# Swapping side chains on a nanobody against a rhodanese-like protein

The target is a rhodanese-like domain-containing protein from Nitrososphaerota.

Target sequence: MVKTINADELKKNRKNYVLIDVREQEELLGGNIRDSIHLPLGQLIRKARKTEKEEFGPEERHHLFLVLTKQVDVKKSLGKKICMYCSFGYRGSIAADELVKSGIKADIVNLEGGFAAWENHNGNSGTKTY

Starting nanobody, numbered sequentially along the chain: QVQLQESGGGLVQAGGSLRLSCTASGRTFSLKTMGWFRQAPGKEREFVATVIWKGGITDYADSVKGRFTISRDNAKNTVYLQMNSLKPEDTAVYYCAADPDLAGSGEDDYDYWGQGTQVTVSS

Here is the predicted structure of the unmutated complex.
Amino acid sequence: MVKTINADELKKNRKNYVLIDVREQEELLGGNIRDSIHLPLGQLIRKARKTEKEEFGPEERHHLFLVLTKQVDVKKSLGKKICMYCSFGYRGSIAADELVKSGIKADIVNLEGGFAAWENHNGNSGTKTY
Amino acid sequence: QVQLQESGGGLVQAGGSLRLSCTASGRTFSLKTMGWFRQAPGKEREFVATVIWKGGITDYADSVKGRFTISRDNAKNTVYLQMNSLKPEDTAVYYCAADPDLAGSGEDDYDYWGQGTQVTVSS
């Protein structure tokens, strides 16, 4: 069972998460969550599977996964949880499950309701900063 | 405690090849990652390639993937960057970097740096 976080909770705790947008590139034209990593689902799965060498334990797999994203300050990000999101939550759930199946030892959650829920929570102001 | 020395830079025609070397000395047994960055005039230093000793994992910047190959020779404490199909936009100072932990594309992840070697690609 994939753990979830709602938009309210994520906004309050934003700094504690590496946030990964698993949507396709074209979907970002309608906006994205500020400071998120963009890593389409297929690419995320391939990078996670690259960590699945028997000589790497779960913590090393987590570390290596962050390295392979090429989009984070790894040393500052190792203490953070990982939150996946897509447009409505389905692909984000798949992404989270794939990281767990690869043996990556981290606190991994899916954003409940995806970017749609994030946008609705911001109301009509269109505020992008959190 | 670790010193890195690059070599192999120079002037090369577009379409040509060049191999850079970086030799580590000092407490090299602690290193887990070595890699290459580059800095063109007026630009920020950018990631090129990395190799992680354990597992032999390599990774590349998109701009060089398919043209550049990073490799290592553990007996010599040396990492190589084979650069093929060079373009004028590959012109830069190339820096070797190393870290005692797993490191990636962020330059702040690396504790040790070489002094750089110039690569100039003419058209």

All structures and binding outcomes here are computational predictions, with nothing measured in the lab.

## 1. What happens when four swaps span two loops?

The nanobody receives p.Gly55Asn in its CDR2 loop and p.Asp101Gly, p.Ser105Ala and p.Asp111Leu in CDR3. Gly55 grazes target Lys53, Glu55 and Phe56. Asp101 rests on target His63, Ser105 hydrogen-bonds to the target backbone at Lys70, and Asp111 forms a salt bridge with target Lys75.

Prediction: The mutant comes out far behind the starting design, with no reliable pose. Losing the salt bridge may contribute, but the swaps cannot be judged separately.

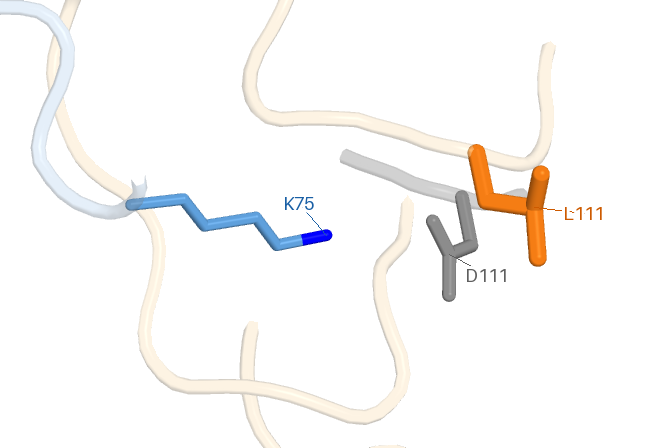
The p.Asp111Leu swap near Lys75, with the old side chain gray, the new one orange and the target blue. In every panel, a dashed line is a polar contact in that particular model; the discussion ignores those that don't recur across predictions.

## 2. How does a set including phenylalanine at 102 fare?

This mutant combines p.Gly55Thr, p.Leu102Phe, p.Ser105Thr and p.Asp109Gln. Besides revisiting Gly55 and Ser105, it changes two more CDR3 residues: Leu102, against target His63 and Leu64, and Asp109, hydrogen-bonded to target Val74 and Lys75.

Prediction: The set is computed to be strongly unfavorable, so the starting design remains the current lead. No dependable pose emerges to reveal why.

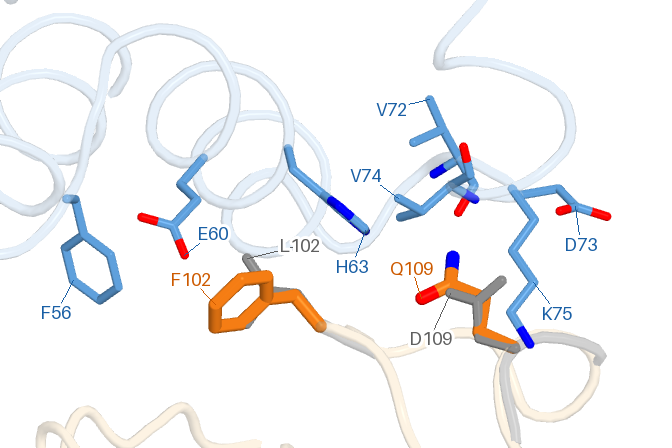
The p.Leu102Phe and p.Asp109Gln swaps, overlaid on the earlier pose near target His63, Val74 and Lys75.

## 3. What does methionine do at 102?

The only swap is p.Leu102Met. The leucine lies against target His63 and Leu64, with a backbone hydrogen bond to that histidine.

Prediction: Methionine comes out ahead and joins the current lead. It keeps those contacts and also reaches target Glu60, suggesting that a longer, uncharged side chain covers this helix better.

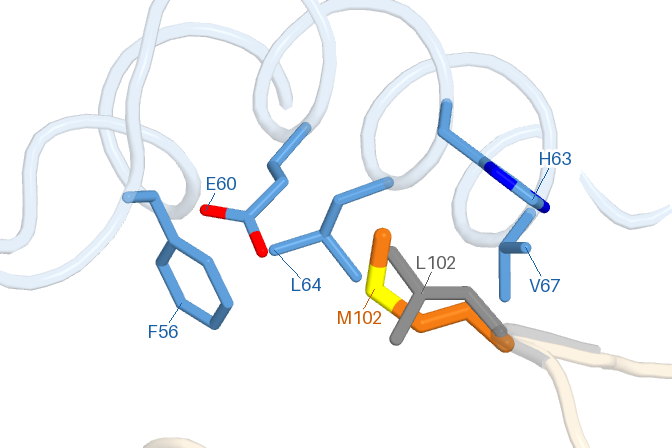
The p.Leu102Met swap beside target Glu60, His63 and Leu64.

## 4. What about tyrosine at 102, with three other swaps?

Here p.Lys54Arg, p.Gly55Ala, p.Met102Tyr and p.Ser105Val arrive together. In CDR2, Lys54 touches target Glu55 and Phe56 and pairs with Glu60, while Gly55 makes only glancing contact. Met102 sits on the target helix, and Ser105 on target Lys70.

Prediction: The combination is computed to be favorable, and all four swaps carry forward. Tyr102 preserves the helix contacts and adds a hydrogen bond to target Glu60. Ala55 meets target Phe56, and Val105 lies against target Lys70 and Val72. Arg54 loses the salt bridge, but binder Lys32 now pairs with Glu60. Binder Asp101 gains a hydrogen bond to target His63. Added nonpolar contact and the tyrosine hydroxyl plausibly help, though no swap earns individual credit.

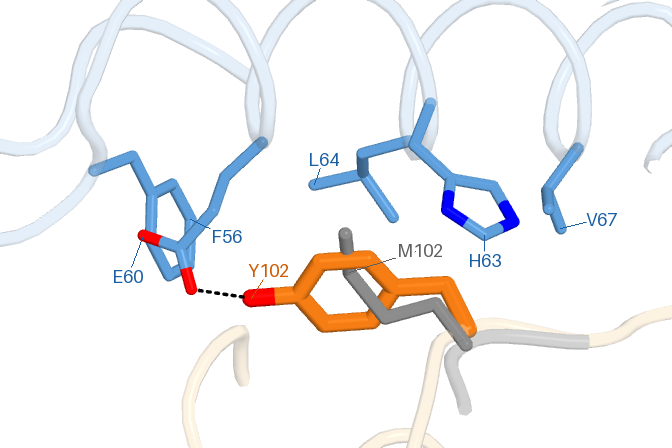
The p.Met102Tyr swap beside target Glu60, His63 and Leu64.

## 5. What if a methyl and a hydroxyl go?

With p.Ala55Gly and p.Tyr102Phe, the binder gives up the methyl against target Phe56 and the hydroxyl bonded to target Glu60.

Prediction: This pair comes out behind the current lead. Phe102 still covers the helix and touches target Phe56, and Gly55 makes a backbone hydrogen bond to target Glu55. However, the Glu60 hydrogen bond disappears, and binder Asp109 loses contacts along target Asp73 to Lys75. Either loss could matter.

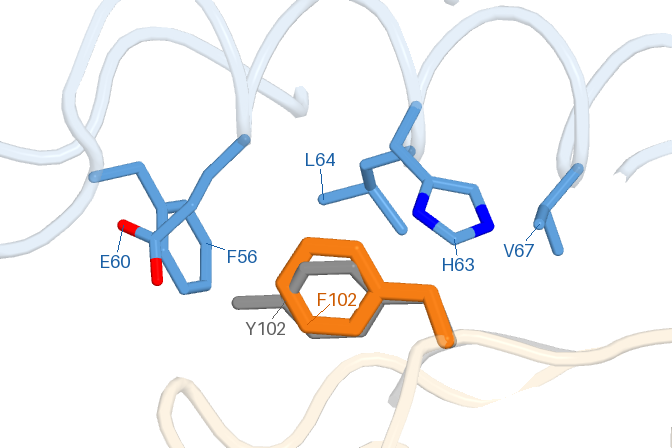
The p.Tyr102Phe swap near target Phe56, Glu60 and His63.

## 6. How do CDR2 changes combine with phenylalanine?

The swaps are p.Ile52Val, p.Ala55Ser, p.Ile57Val and p.Tyr102Phe. Both isoleucines touch target Leu64, and Ile57 also reaches Leu68. Ala55 contacts target Phe56, while Tyr102 bonds to target Glu60.

Prediction: Together they are computed to be highly unfavorable, leaving the binder without a convincing placement. Shorter or more polar side chains may cover this hydrophobic patch poorly.

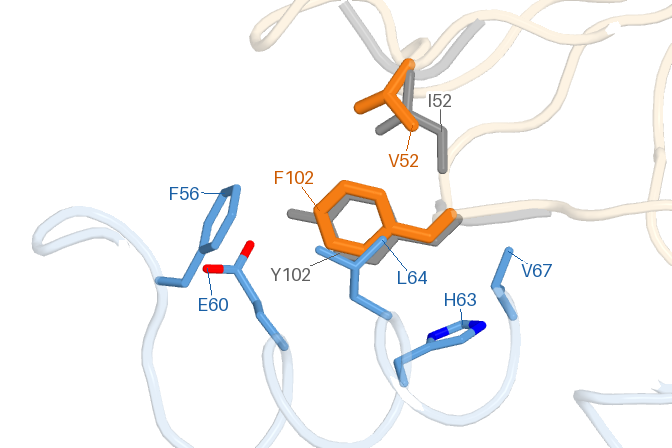
The p.Tyr102Phe and p.Ile52Val swaps, overlaid on the earlier pose near target Glu60 and Leu64.

## 7. What does an aromatic ring do at 59?

In CDR2, p.Asp59Tyr replaces an aspartate that forms a salt bridge with target Lys70.

Prediction: The mutant comes out behind. Tyr59 rests against target Val67 and Lys70, while binder Asp101 loses its hydrogen bond to target His63. The ring may fit awkwardly, though the contacts do not settle the cause.

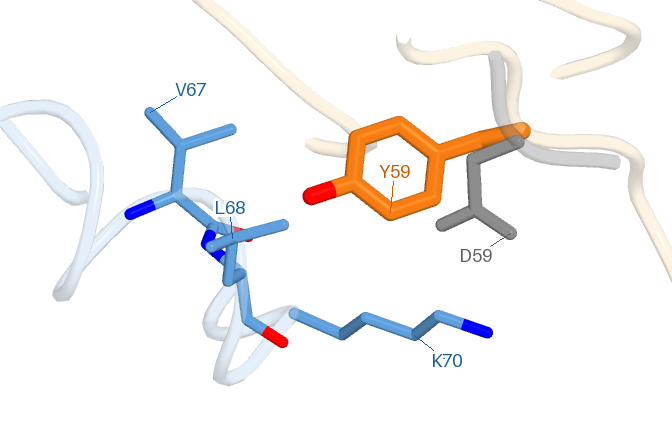
The p.Asp59Tyr swap with target Val67, Leu68 and Lys70.

## 8. How does threonine fare at 101?

The p.Asp101Thr swap changes a CDR3 residue that touches and hydrogen-bonds to target His63.

Prediction: Threonine is computed to be favorable and enters the current lead. It only brushes target His63 and Lys75, so new contacts do not explain the gain. Perhaps shielding the aspartate from water costs more than its hydrogen bond repays.

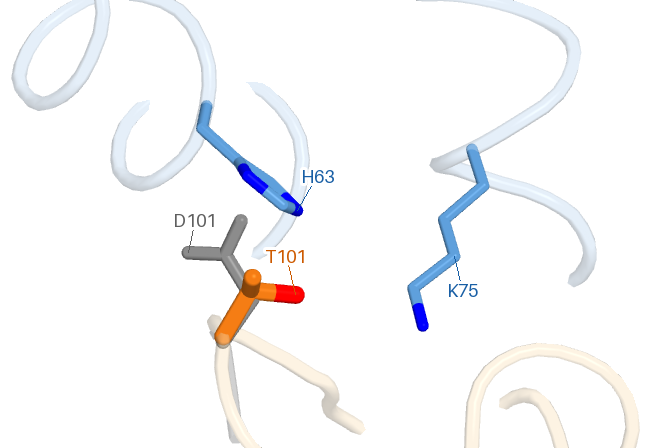
The p.Asp101Thr swap with target His63 and Lys75.

## 9. What if the acid at 59 becomes an amide?

With p.Asp59Asn, the binder residue paired with target Lys70 keeps its size but loses its charge.

Prediction: Asparagine comes out far behind, making only faint contact with target Val67 and Lys70. It probably gives up the salt bridge while offering little nonpolar surface in exchange.

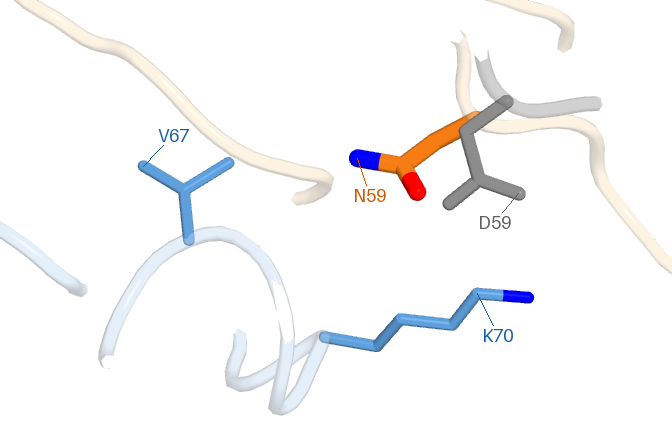
The p.Asp59Asn swap near target Val67 and Lys70.

## 10. What follows from adding two rings?

This mutant pairs p.Ile57Phe with p.Gly106Tyr. Ile57 contacts target Leu68, and Gly106 in CDR3 skims target Gln71 and Val72.

Prediction: The pair is computed to be strongly unfavorable and yields no trustworthy pose. Either ring might crowd the interface, or CDR3 may need glycine's flexibility.

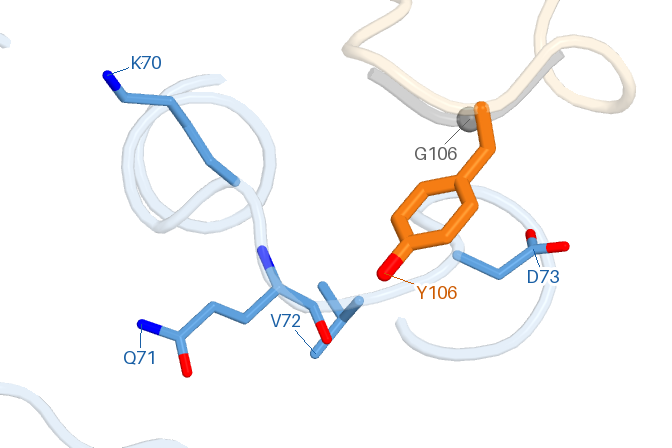
The p.Gly106Tyr swap beside target Gln71 and Val72.

## 11. How does the binder respond to changes at 53 and across CDR3?

The set is p.Trp53Leu, p.Tyr102Ile, p.Val105Ser and p.Gly106Arg. Trp53 in CDR2 has no persistent target contact. Tyr102 covers the target helix, Val105 touches target Lys70, and Gly106 lies near target Gln71.

Prediction: Far behind the current lead is where this mutant comes out, with its placement unresolved. Isoleucine cannot reproduce tyrosine's bond to target Glu60, one of several possible causes.

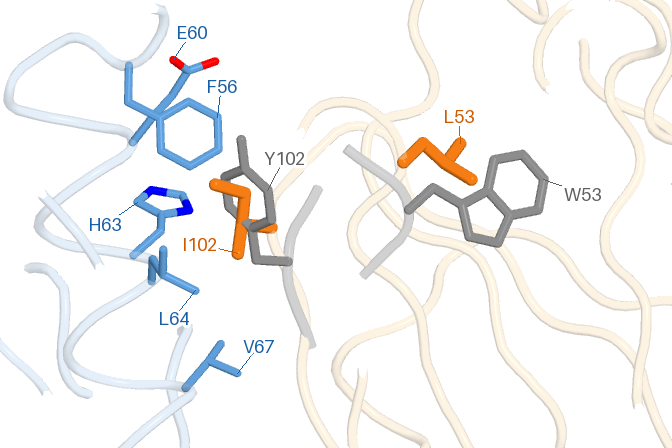
The p.Tyr102Ile and p.Trp53Leu swaps with target Phe56, Glu60 and Leu64.

## 12. What if tyrosine moves from 102 to 52?

Both p.Ile52Tyr and p.Tyr102Leu alter residues touching target Leu64. Tyr102 also bonds to target Glu60 and His63.

Prediction: The move is computed to be very unfavorable, and no clear pose forms. Leu102 is compatible with a pose in the starting design, so bulk at 52 is a suspect, alongside the lost hydroxyl at 102.

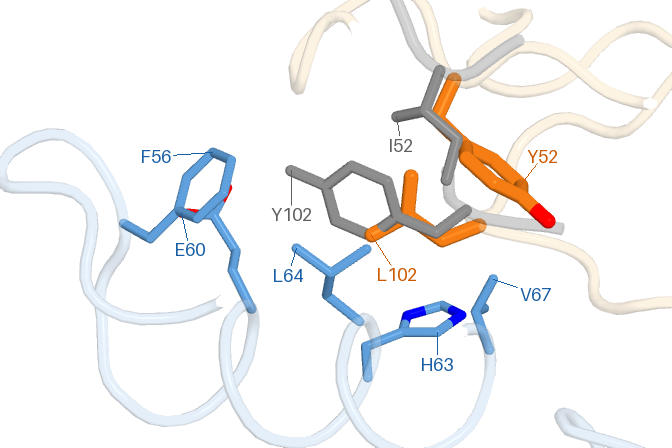
The p.Tyr102Leu and p.Ile52Tyr swaps near target Glu60, His63 and Leu64.

## 13. What does shortening position 57 do?

Alone, p.Ile57Ala trims the side chain resting on target Leu68 to a methyl.

Prediction: Alanine comes out far behind, without a reliable pose. Isoleucine's hydrophobic reach appears to be an important support for the interface.

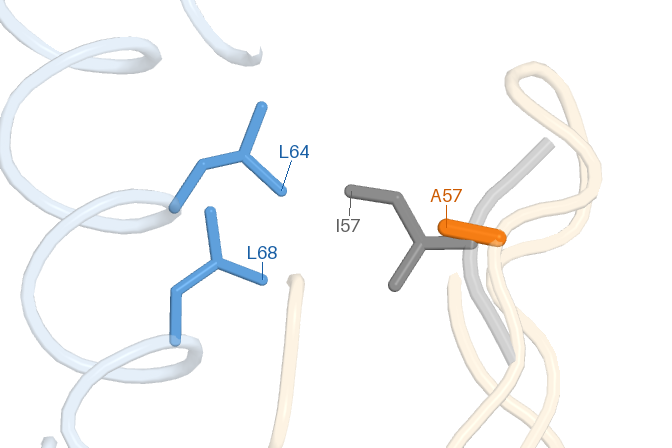
The p.Ile57Ala swap, overlaid on the earlier pose beside target Leu64 and Leu68.

## 14. How does leucine at 59 fare alongside a CDR1 swap?

Here p.Phe29Ser accompanies p.Asp59Leu. Phe29 makes no lasting target contact, while Asp59 pairs with target Lys70.

Prediction: The mutant comes out ahead and becomes the current lead. Ser29 also lacks stable contact, and Leu59 only grazes target Val67, Leu68 and Lys70, so contacts explain little. Leucine may suit these largely nonpolar neighbors better than polar asparagine or bulky tyrosine, but the gain could come from either swap.

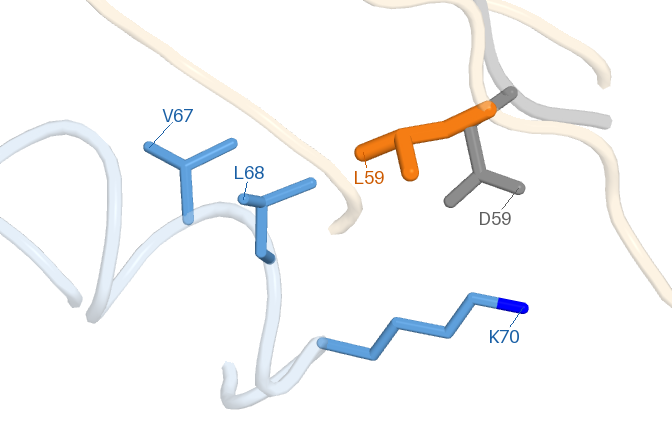
The p.Asp59Leu swap with target Val67, Leu68 and Lys70.

## 15. What does a positive charge do at 102?

The p.Tyr102Lys swap replaces the ring lying across target Glu60, His63 and Leu64.

Prediction: Lysine is computed to be strongly unfavorable, with no credible pose. Although it could in principle pair with Glu60, it likely makes a poor substitute for a broad, uncharged packing surface.

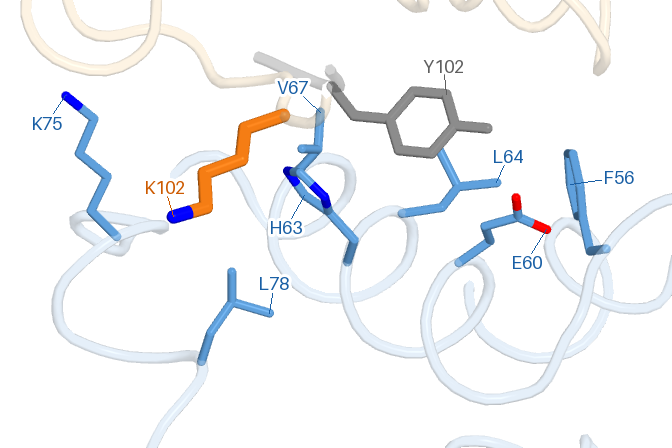
The p.Tyr102Lys swap near target Glu60, His63 and Leu64.

## 16. What happens with serine at 109?

The p.Asp109Ser swap removes an acid close to the similarly charged target Asp73. Asp109 also hydrogen-bonds to the target backbone at Val74 and Lys75.

Prediction: This mutant comes out far behind. Ser109 scarcely reaches target Val72 and Lys75, suggesting that aspartate's hydrogen bonds outweigh any repulsion.

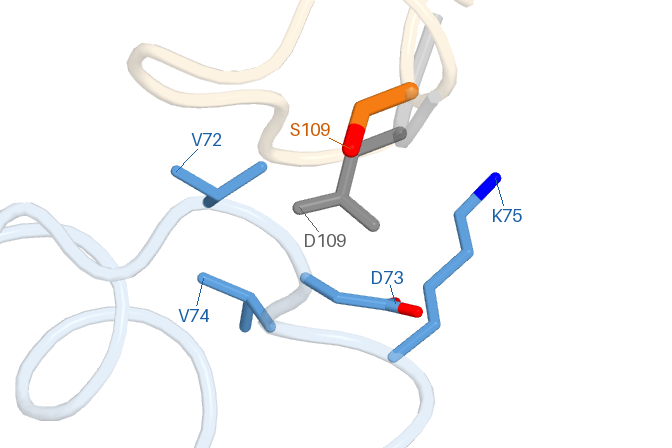
The p.Asp109Ser swap beside target Asp73, Val74 and Lys75.

## 17. How does an acid fare at 57?

With p.Ile57Glu, a charged side chain replaces the hydrophobic one against target Leu68.

Prediction: Glutamate is computed to be highly unfavorable, even though it still touches Leu68 and gains a salt bridge with target Lys50. That pairing probably cannot repay the cost of placing a charge against a nonpolar surface.

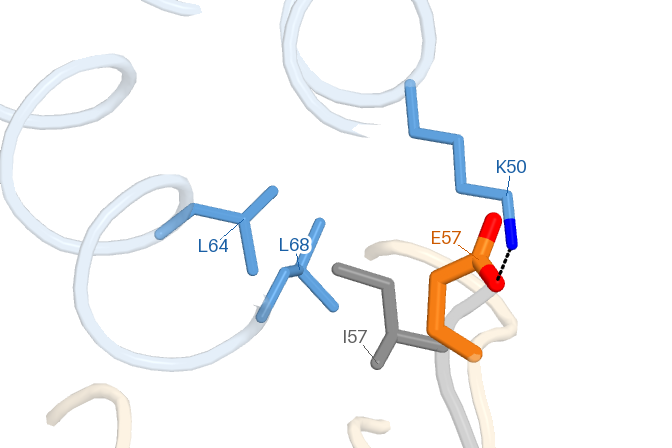
The p.Ile57Glu swap with target Lys50, Leu64 and Leu68.

## 18. What if two charged residues become rings?

The swaps are p.Lys32His in CDR1 and p.Asp111Tyr in CDR3. The original residues form salt bridges with target Glu60 and Lys75, respectively.

Prediction: The pair comes out far behind and cannot be placed with confidence. One or both bridges may help orient the binder.

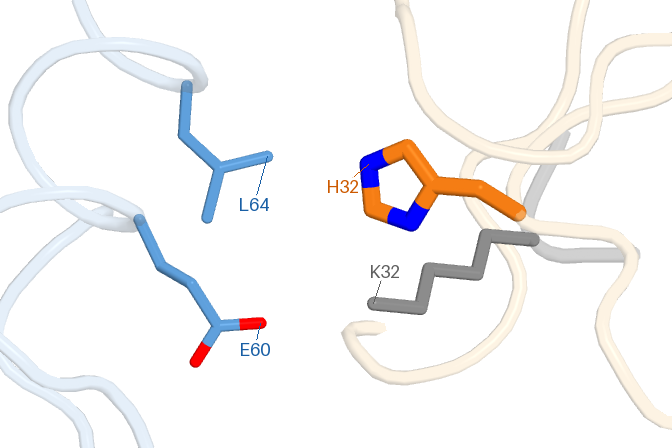
The p.Lys32His swap, overlaid on the earlier pose near target Glu60 and Leu64.

## What does this target want from a binder?

Mutant 14 is the best overall and comes out far ahead of the start in the prediction, with a confidently modelled interface. It carries p.Phe29Ser, p.Lys54Arg, p.Gly55Ala, p.Asp59Leu, p.Asp101Thr, p.Leu102Tyr and p.Ser105Val.

Final sequence: QVQLQESGGGLVQAGGSLRLSCTASGRTSSLKTMGWFRQAPGKEREFVATVIWRAGITLYADSVKGRFTISRDNAKNTVYLQMNSLKPEDTAVYYCAADPTYAGVGEDDYDYWGQGTQVTVSS

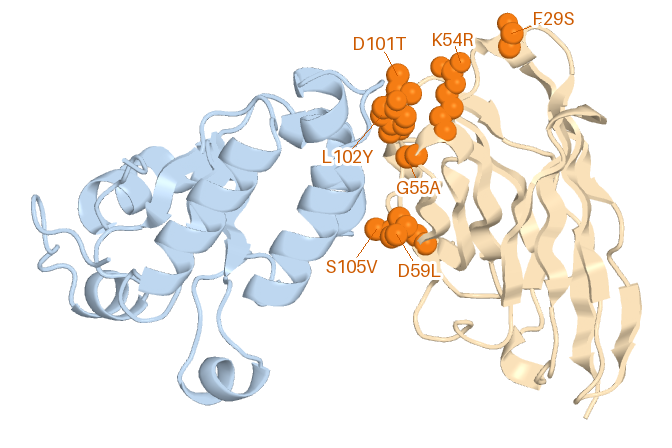
The final complex, with the target pale blue, the binder pale orange and side chains that differ from the start as orange spheres.

The predictions favor a hydrophobic center: binder Ile52 on target Leu64, Ala55 on target Phe56 and Leu64, and especially Ile57 on target Leu68. At 102 they favor a long, uncharged side chain, with tyrosine both covering the helix and hydrogen-bonding to target Glu60. Nearby, Val105 rests on target Lys70.

Polar contacts surround this center. The clearest case is binder Asp109, which holds the target backbone at Val74 and Lys75. Salt bridges join binder Lys32 to target Glu60 and binder Asp99 and Asp111 to target Lys75, though none is tested alone. Other acids appear dispensable: threonine is favored at 101, and leucine works at 59 alongside Ser29.

The predictions argue against alanine or glutamate at 57, asparagine or tyrosine at 59, lysine at 102 and serine at 109. They favor preserving hydrophobic packing and bonds to the target backbone over trading either for a better charge match.